The target is a response regulator receiver domain-containing protein from Hymenobacteraceae.

Target sequence: MHSYIIDDDHVSVFLTEQALRVEGVPKVTTFLSPEEALDRLKQEIPDKLPDFVLLDLNMPAMSGWELLDKLEPYEEEILNNTRVYILTSSLDHGDSAKSSDYSLVHGFIHKPLDREDVQTILAQIEDNKQSL

Starting minibinder sequence: NEEEESRRLRRSLFPQYRRLIAYARRRGWTAAEARAWLIDFLEFVAAEQKTALQRRWVREFSREILADFDRVYPQ

Computed backbone of the complex, before any changes:
């Protein structure tokens, strides 16, 4: 099980990584730069992609939405291997609705990431693998 | 310039520290547990800096932060 965290906020990354490790996620790769995360995802298609990505929306250099837009050309290669979960502090009612426009996005979670959130993600990843 | 960059880094770091200790207090962590965790966080921030100078600034600010922690966190 391998996760990416893409979030420019050091506190958020630190808290999120702790929540994942407590629930037994053995490999967590963190990106404070969405551009570096994008480059890495493109390099690792298709064989080395993470099982899931926790993606913040409010990043000044490149928003989570912009990152999702830039992944669209690679969508077919990603969908069977990687699920994106939005993890954000946003209280904008439209953000949840907008996330449904993205096939890569499998969930919308408000910070902080808690045990139940992690357990739900892990269960969904396991169910998906059994369905393939 | 370096002085402006240093002040900006310091102004960014202290609110992050305050968010972290608020989290630890809400969970009832002991001072020893919270302090060790705070050190890990500050090392994570230092490791993410691009230059040796920026890493030294974070370490300097870390000393100030840990001194404040020892004064304000419930023993």

Nothing here is measured experimentally; all structures and binding effects are computational predictions.

The first trial makes the substitution Q16E in the binder's first helix, where Gln16 rests against target Val11. With Q16E applied, binding is predicted to be enhanced, and the variant becomes the working design. Glu16 keeps the Val11 contact and both touches and hydrogen-bonds to target His10, while binder Leu20 now meets target Phe14. These gains probably outweigh the cost of placing a negative charge near target Asp9.

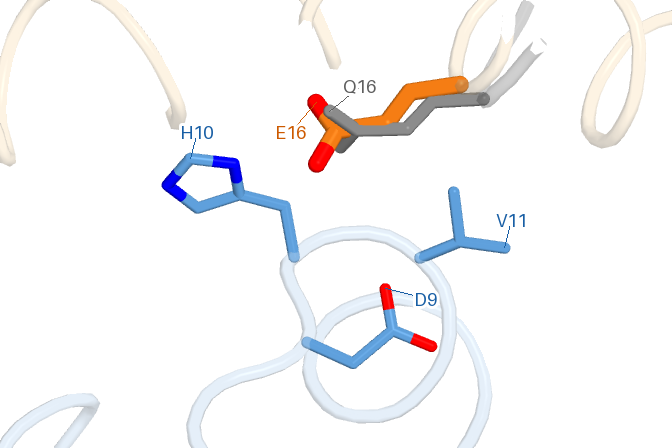
Q16E beside target Asp9, His10 and Val11, with the old side chain in gray, the new one in orange and target residues in blue. The close-ups each come from a single predicted structure, whose polar contacts are dashed; the text counts only contacts that most of the models share.

E16R reverses the charge of this glutamate, which lies against target His10 and Val11 and close to Asp9. As a result, much of the predicted affinity is lost. The variant has no reliably modelled position on the target. Although arginine might be expected to attract Asp9, it may be a poor replacement for glutamate as a partner to His10.

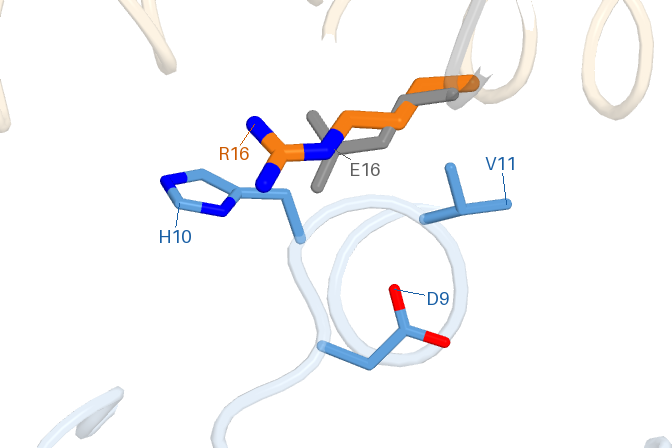
E16R with target Asp9, His10 and Val11.

In the binder's second helix, Phe44 lies across target His10, Val13 and Phe14. When F44M is tried, modelled binding drops. Met44 still reaches His10 and Phe14 but misses Val13, and binder Trp37 loses a hydrogen bond to target Gln18. A slender, flexible chain seems to cover this patch less well than a broad ring.

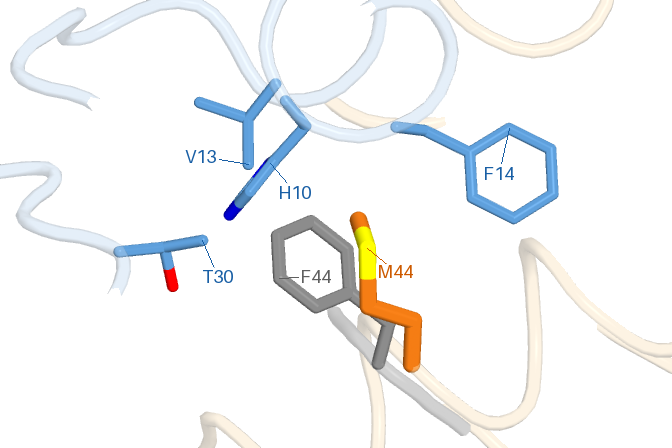
F44M with target His10, Val13, Phe14 and Thr30.

F44Q puts a polar amide in place of the same ring over target His10, Val13 and Phe14. With F44Q applied, binding is expected to be greatly reduced. No dependable bound arrangement emerges, plausibly because glutamine gives up favorable interactions with water when buried against a largely nonpolar surface.

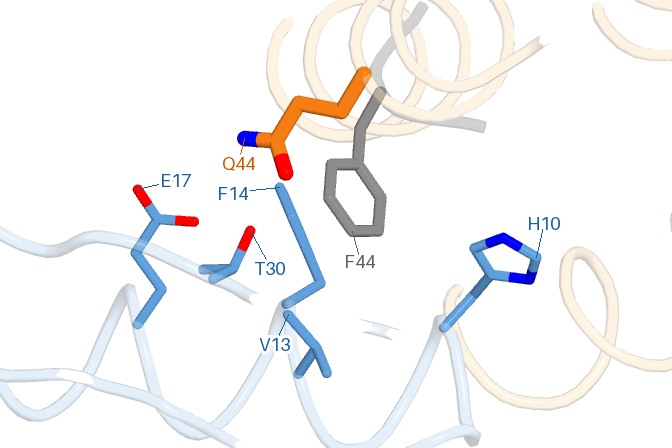
F44Q with target His10, Val13, Phe14 and Glu17.

E16T+R19K changes two residues in the first helix. Binder Glu16 hydrogen-bonds to target His10, binder Arg19 forms a salt bridge with target Asp9, and both touch target Val11. As a result of the pair, computed affinity suffers a large loss. The binder can no longer be placed with confidence, and this trial alone cannot divide the blame between the substitutions.

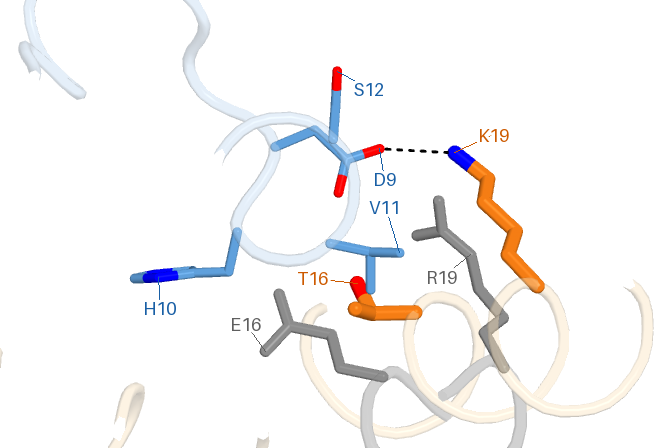
E16T+R19K with target Asp9, His10, Val11 and Ser12.

The next trial keeps binder Arg19 and replaces only the glutamate that touches target His10 and Val11. When E16T is tried alone, modelled binding falls sharply. The complex is again uncertain. Threonine is probably too short to supply glutamate's contacts, and its branching near the backbone is unfavorable in a helix. E16T is enough to explain the previous result, so the effect of R19K remains unknown.

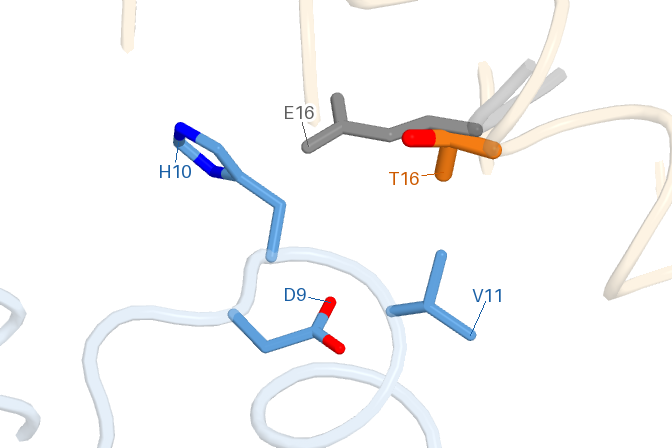
E16T with target Asp9, His10 and Val11.

F41M alters the second helix, where binder Phe41 sits against target His10, Val11 and Phe14. With F41M applied, predicted binding is much weaker. The prediction does not settle on a trustworthy complex. Since methionine is also nonpolar, the shape and rigidity of the ring are likely to matter here.

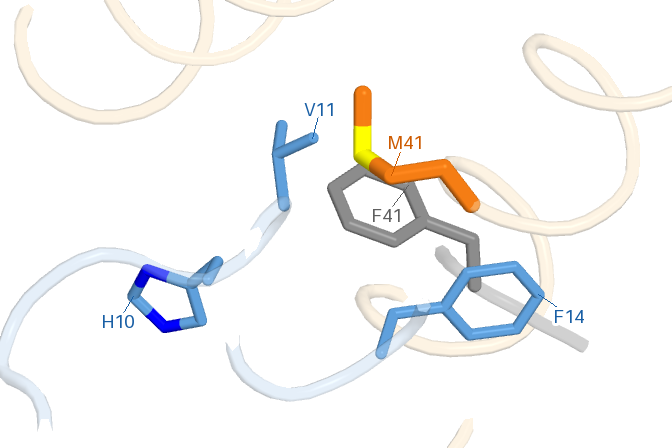
F41M with target His10, Val11 and Phe14.

R19S puts a small polar residue in place of the binder arginine that pairs with target Asp9 and leans on Val11. As a result, a large part of the expected affinity is lost. The modelled placement is too doubtful for new contacts to be read, but serine presumably can replace neither the charge pairing nor the packing.

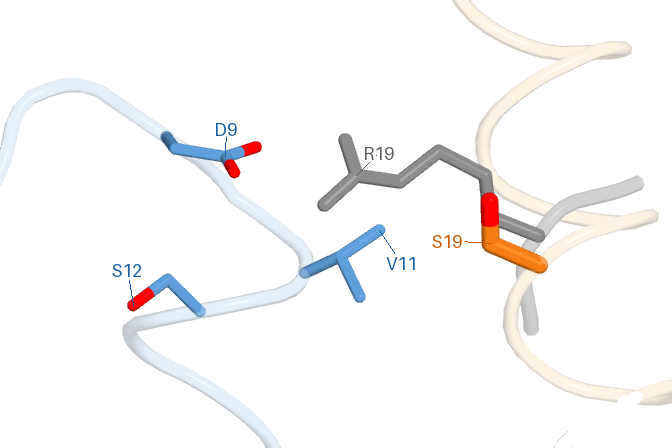
R19S with target Asp9, Val11 and Ser12.

Binder Glu16, with its packing on target His10 and Val11 and its hydrogen bond to the histidine, is next exchanged for a large aromatic residue. When E16W is tried, modelled binding holds about steady, and the working design keeps glutamate. Trp16 touches both residues, without the hydrogen bond or the like charge near target Asp9. Binder Leu20 shifts from target Phe14 to Val11 and Leu15, and binder Val45 loses touch with His10. Broad packing and relief of repulsion may make up for the missing bond.

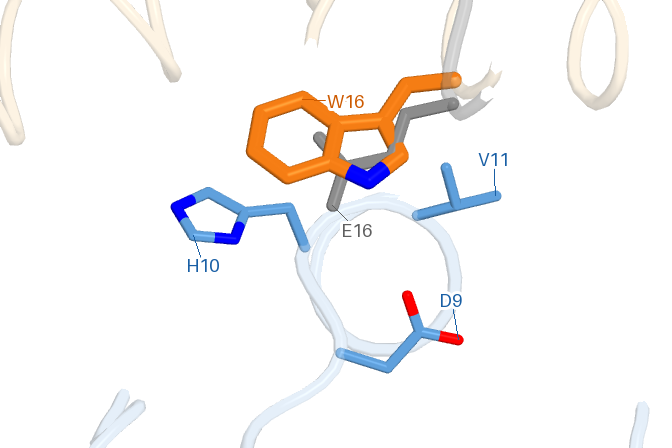
E16W with target Asp9, His10 and Val11.

F41L offers a branched aliphatic side chain where the binder's ring meets target His10, Val11 and Phe14. With F41L applied, binding is predicted to be severely reduced. No credible binding geometry is found. Leucine suits helices well, so the likelier problem is that it lacks the reach and flat face of phenylalanine.

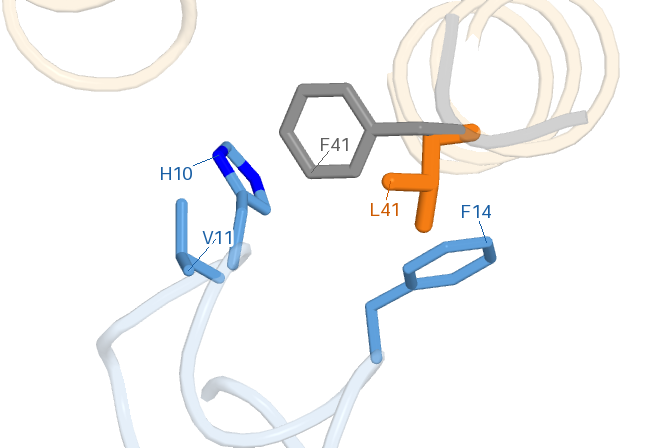
F41L, laid onto the earlier design's pose, with target His10, Val11 and Phe14.

R19V replaces the binder arginine that contacts target Asp9 and Val11 with a short nonpolar residue. As a result, predicted affinity is lost, though less than with serine. Val19 still touches Val11, but the salt bridge is gone, as is the contact between binder Leu20 and target Phe14. Comparison with serine suggests that arginine contributes through its hydrocarbon stem as well as its charge.

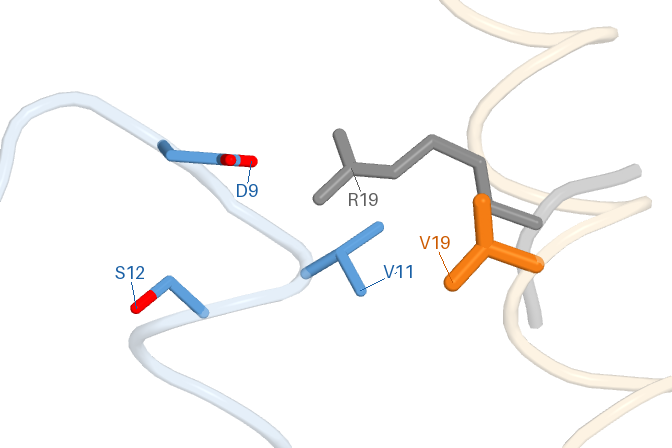
R19V with target Asp9, Val11 and Ser12.

Binder Trp37, in the second helix, touches target Phe14, Leu15 and Gln18 and hydrogen-bonds to that glutamine. When W37F is tried, modelled binding rises, and the substitution joins Q16E in the working design. Phe37 touches the same residues without the hydrogen bond, which therefore appears dispensable. The smaller ring may fit more comfortably, although the contacts alone do not explain the gain.

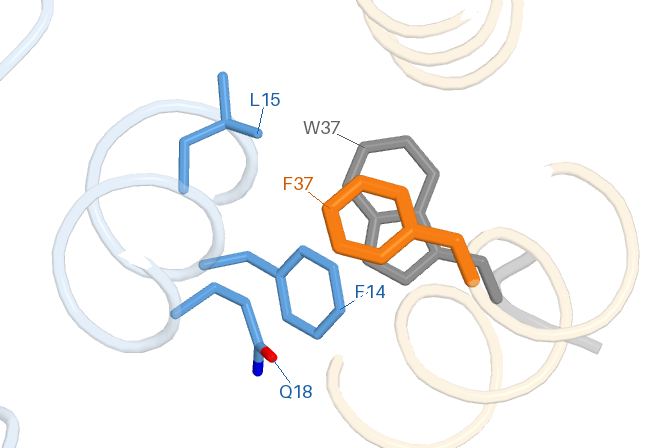
W37F with target Phe14, Leu15 and Gln18.

E48A shortens a side chain farther along the second helix, where binder Glu48 rests on target Leu32. With E48A applied, binding is expected to be enhanced, and the substitution is carried forward. Ala48 only grazes target His10 and Leu32. The benefit may come from removing a charge beside a nonpolar residue, or from alanine's strong preference for helices.

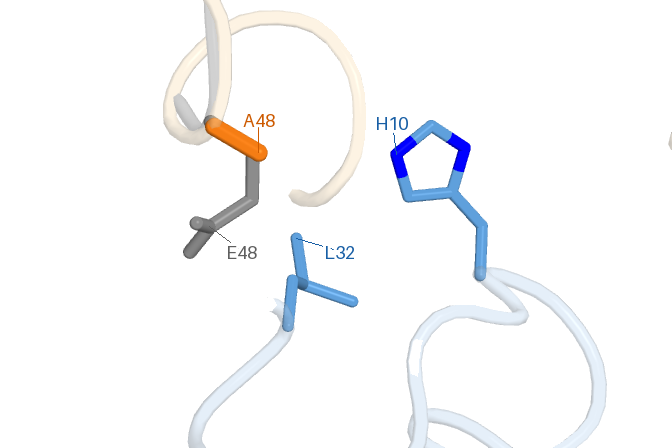
E48A with target His10 and Leu32.

F44Q is now made in the updated working design, whose Phe44 still covers target His10, Val13 and Phe14. As a result, computed affinity is heavily diminished. Gln44 forms a hydrogen bond to target Glu17 but keeps none of the ring's packing. That polar contact is apparently a poor exchange for burying the patch.

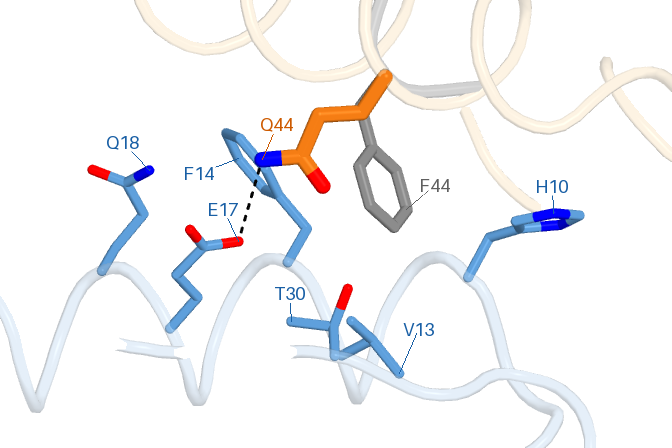
F44Q with target His10, Val13, Phe14, Glu17 and Gln18.

Binder Trp29 lies in a loop and Asp68 in the third helix, and neither has lasting contact with the target. When W29M+D68E is tried, modelled binding rises, and both substitutions enter the working design. The new residues make no steady contact either. Elsewhere, binder Lys50 gains a salt bridge with target Glu36, while binder Phe37 loses touch with target Gln18. An indirect adjustment of the binder's shape or position is possible, but neither substitution can be credited individually.

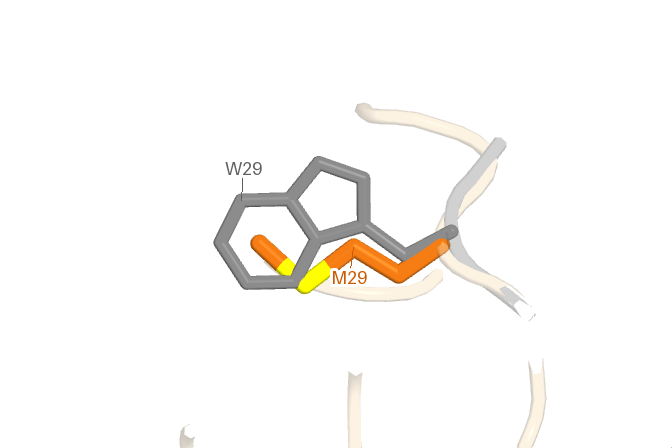
W29M, with no target residue close enough to be drawn.

F41L is repeated in this background, where binder Phe41 continues to touch target His10, Val11 and Phe14. With F41L applied, predicted binding is far weaker. Once more the binder cannot be positioned reliably, suggesting that the changes elsewhere have not relaxed the need for this ring.

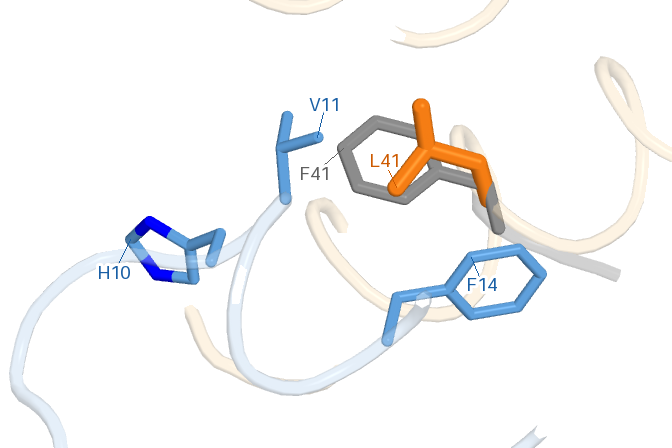
F41L with target His10, Val11 and Phe14.

F44M+V45T changes neighbors in the second helix: Phe44, over target His10, Val13 and Phe14, and Val45, against His10. As a result, much of the expected affinity is lost. Met44 retains only Phe14, and Thr45 has no persistent target contact. Binder Phe41 also leaves His10, and binder Lys50 loses its salt bridge. New contacts from binder Tyr23 to target Pro112 and from binder Phe37 to target Gln18 do not compensate. Poorer packing around His10 is a likely cause, though the share due to V45T is not isolated.

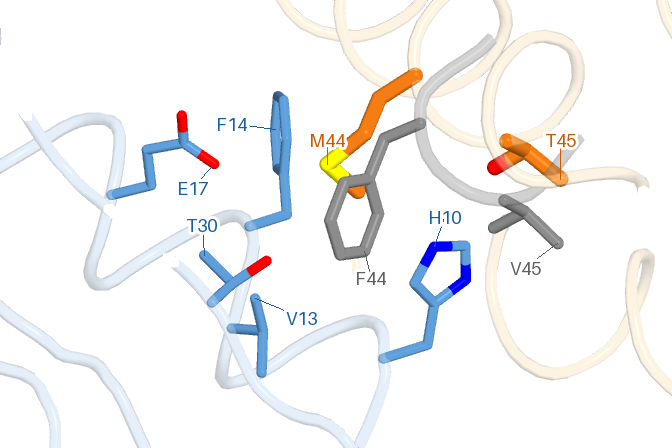
F44M+V45T with target His10, Val13, Phe14 and Glu17.

Isoleucine next replaces binder Phe44 over target His10, Val13 and Phe14. When F44I is tried, modelled binding drops steeply. The bound structure is too uncertain to interpret. Together with the methionine and glutamine results, this suggests that the site favors a broad aromatic surface and that nonpolar character alone is insufficient.

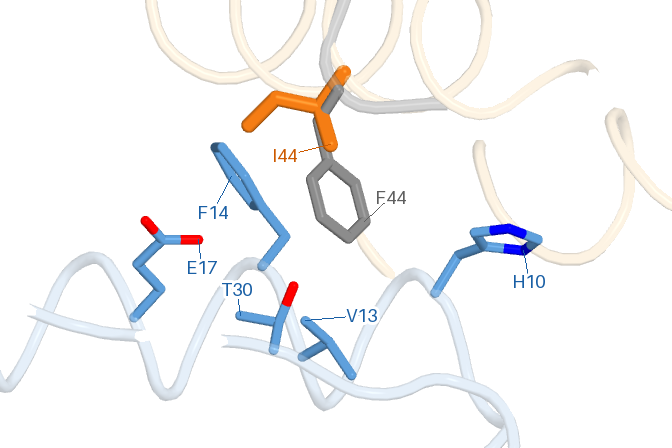
F44I with target His10, Val13, Phe14 and Glu17.

E16S+A48Y shrinks binder Glu16, which hydrogen-bonds to target His10 and touches Val11, and enlarges binder Ala48, which brushes target His10 and Leu32. As a result, predicted affinity is greatly diminished, and the working design stays as it is. Ser16 scarcely reaches Val11, whereas Tyr48 lies against Leu32 and hydrogen-bonds to the side chain and backbone of target Thr30. The loss of reach at position 16 recalls E16T and may outweigh these additions, but a cost from the tyrosine cannot be excluded.

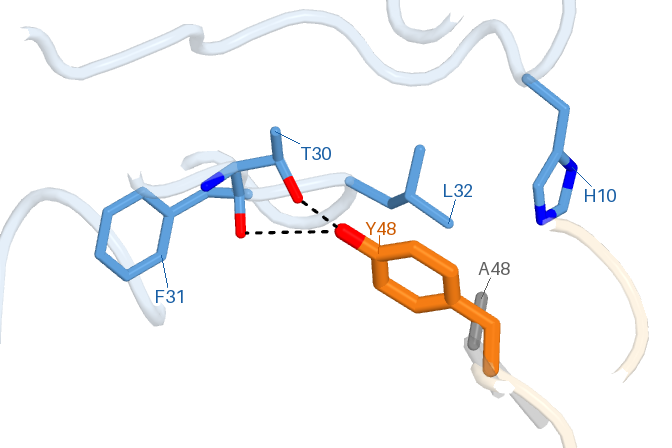
A48Y with target His10, Thr30, Phe31 and Leu32.

The best design of the series carries Q16E+W29M+W37F+E48A+D68E. It has a confidently modelled interface and is predicted to bind far better than the starting design.

Final sequence: NEEEESRRLRRSLFPEYRRLIAYARRRGMTAAEARAFLIDFLEFVAAAQKTALQRRWVREFSREILAEFDRVYPQ

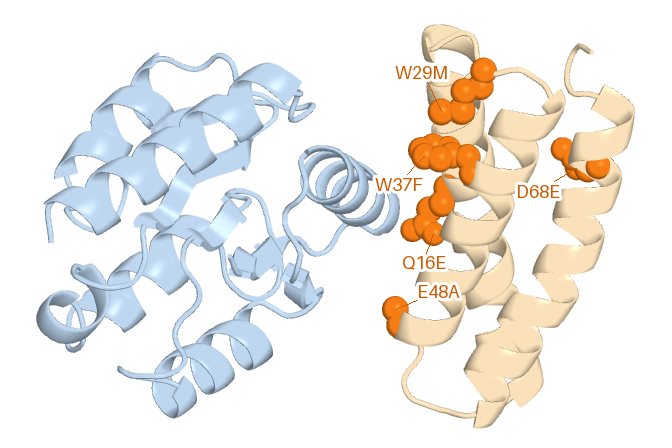
The whole final complex, with the target in pale blue, the binder in pale orange and side chains that differ from the start as orange spheres.

The predictions favor a binder that covers the target's helical surface at His10, Val11, Val13, Phe14 and Leu15 with aromatic and other nonpolar side chains. Binder Phe41 and Phe44 are central, and every replacement tried at either position lowers predicted binding. Phenylalanine is preferred to tryptophan at binder position 37, while binder Leu20, Tyr23, Asp40 and Val45 supply the surrounding contacts.

Around this center, binder position 16 does best with a side chain that reaches both target His10 and Val11, either glutamate with its hydrogen bond or tryptophan with its broad ring. Binder position 19 favors arginine, which combines packing with a salt bridge to target Asp9. Alanine is preferred to glutamate at binder position 48, and W29M+D68E is favored as a pair, accompanied by a salt bridge from binder Lys50 to target Glu36. In the binder, the predictions argue against arginine or short polar residues at 16, serine or valine at 19, nonaromatic residues at 41 and 44, and giving up central packing in exchange for a hydrogen bond.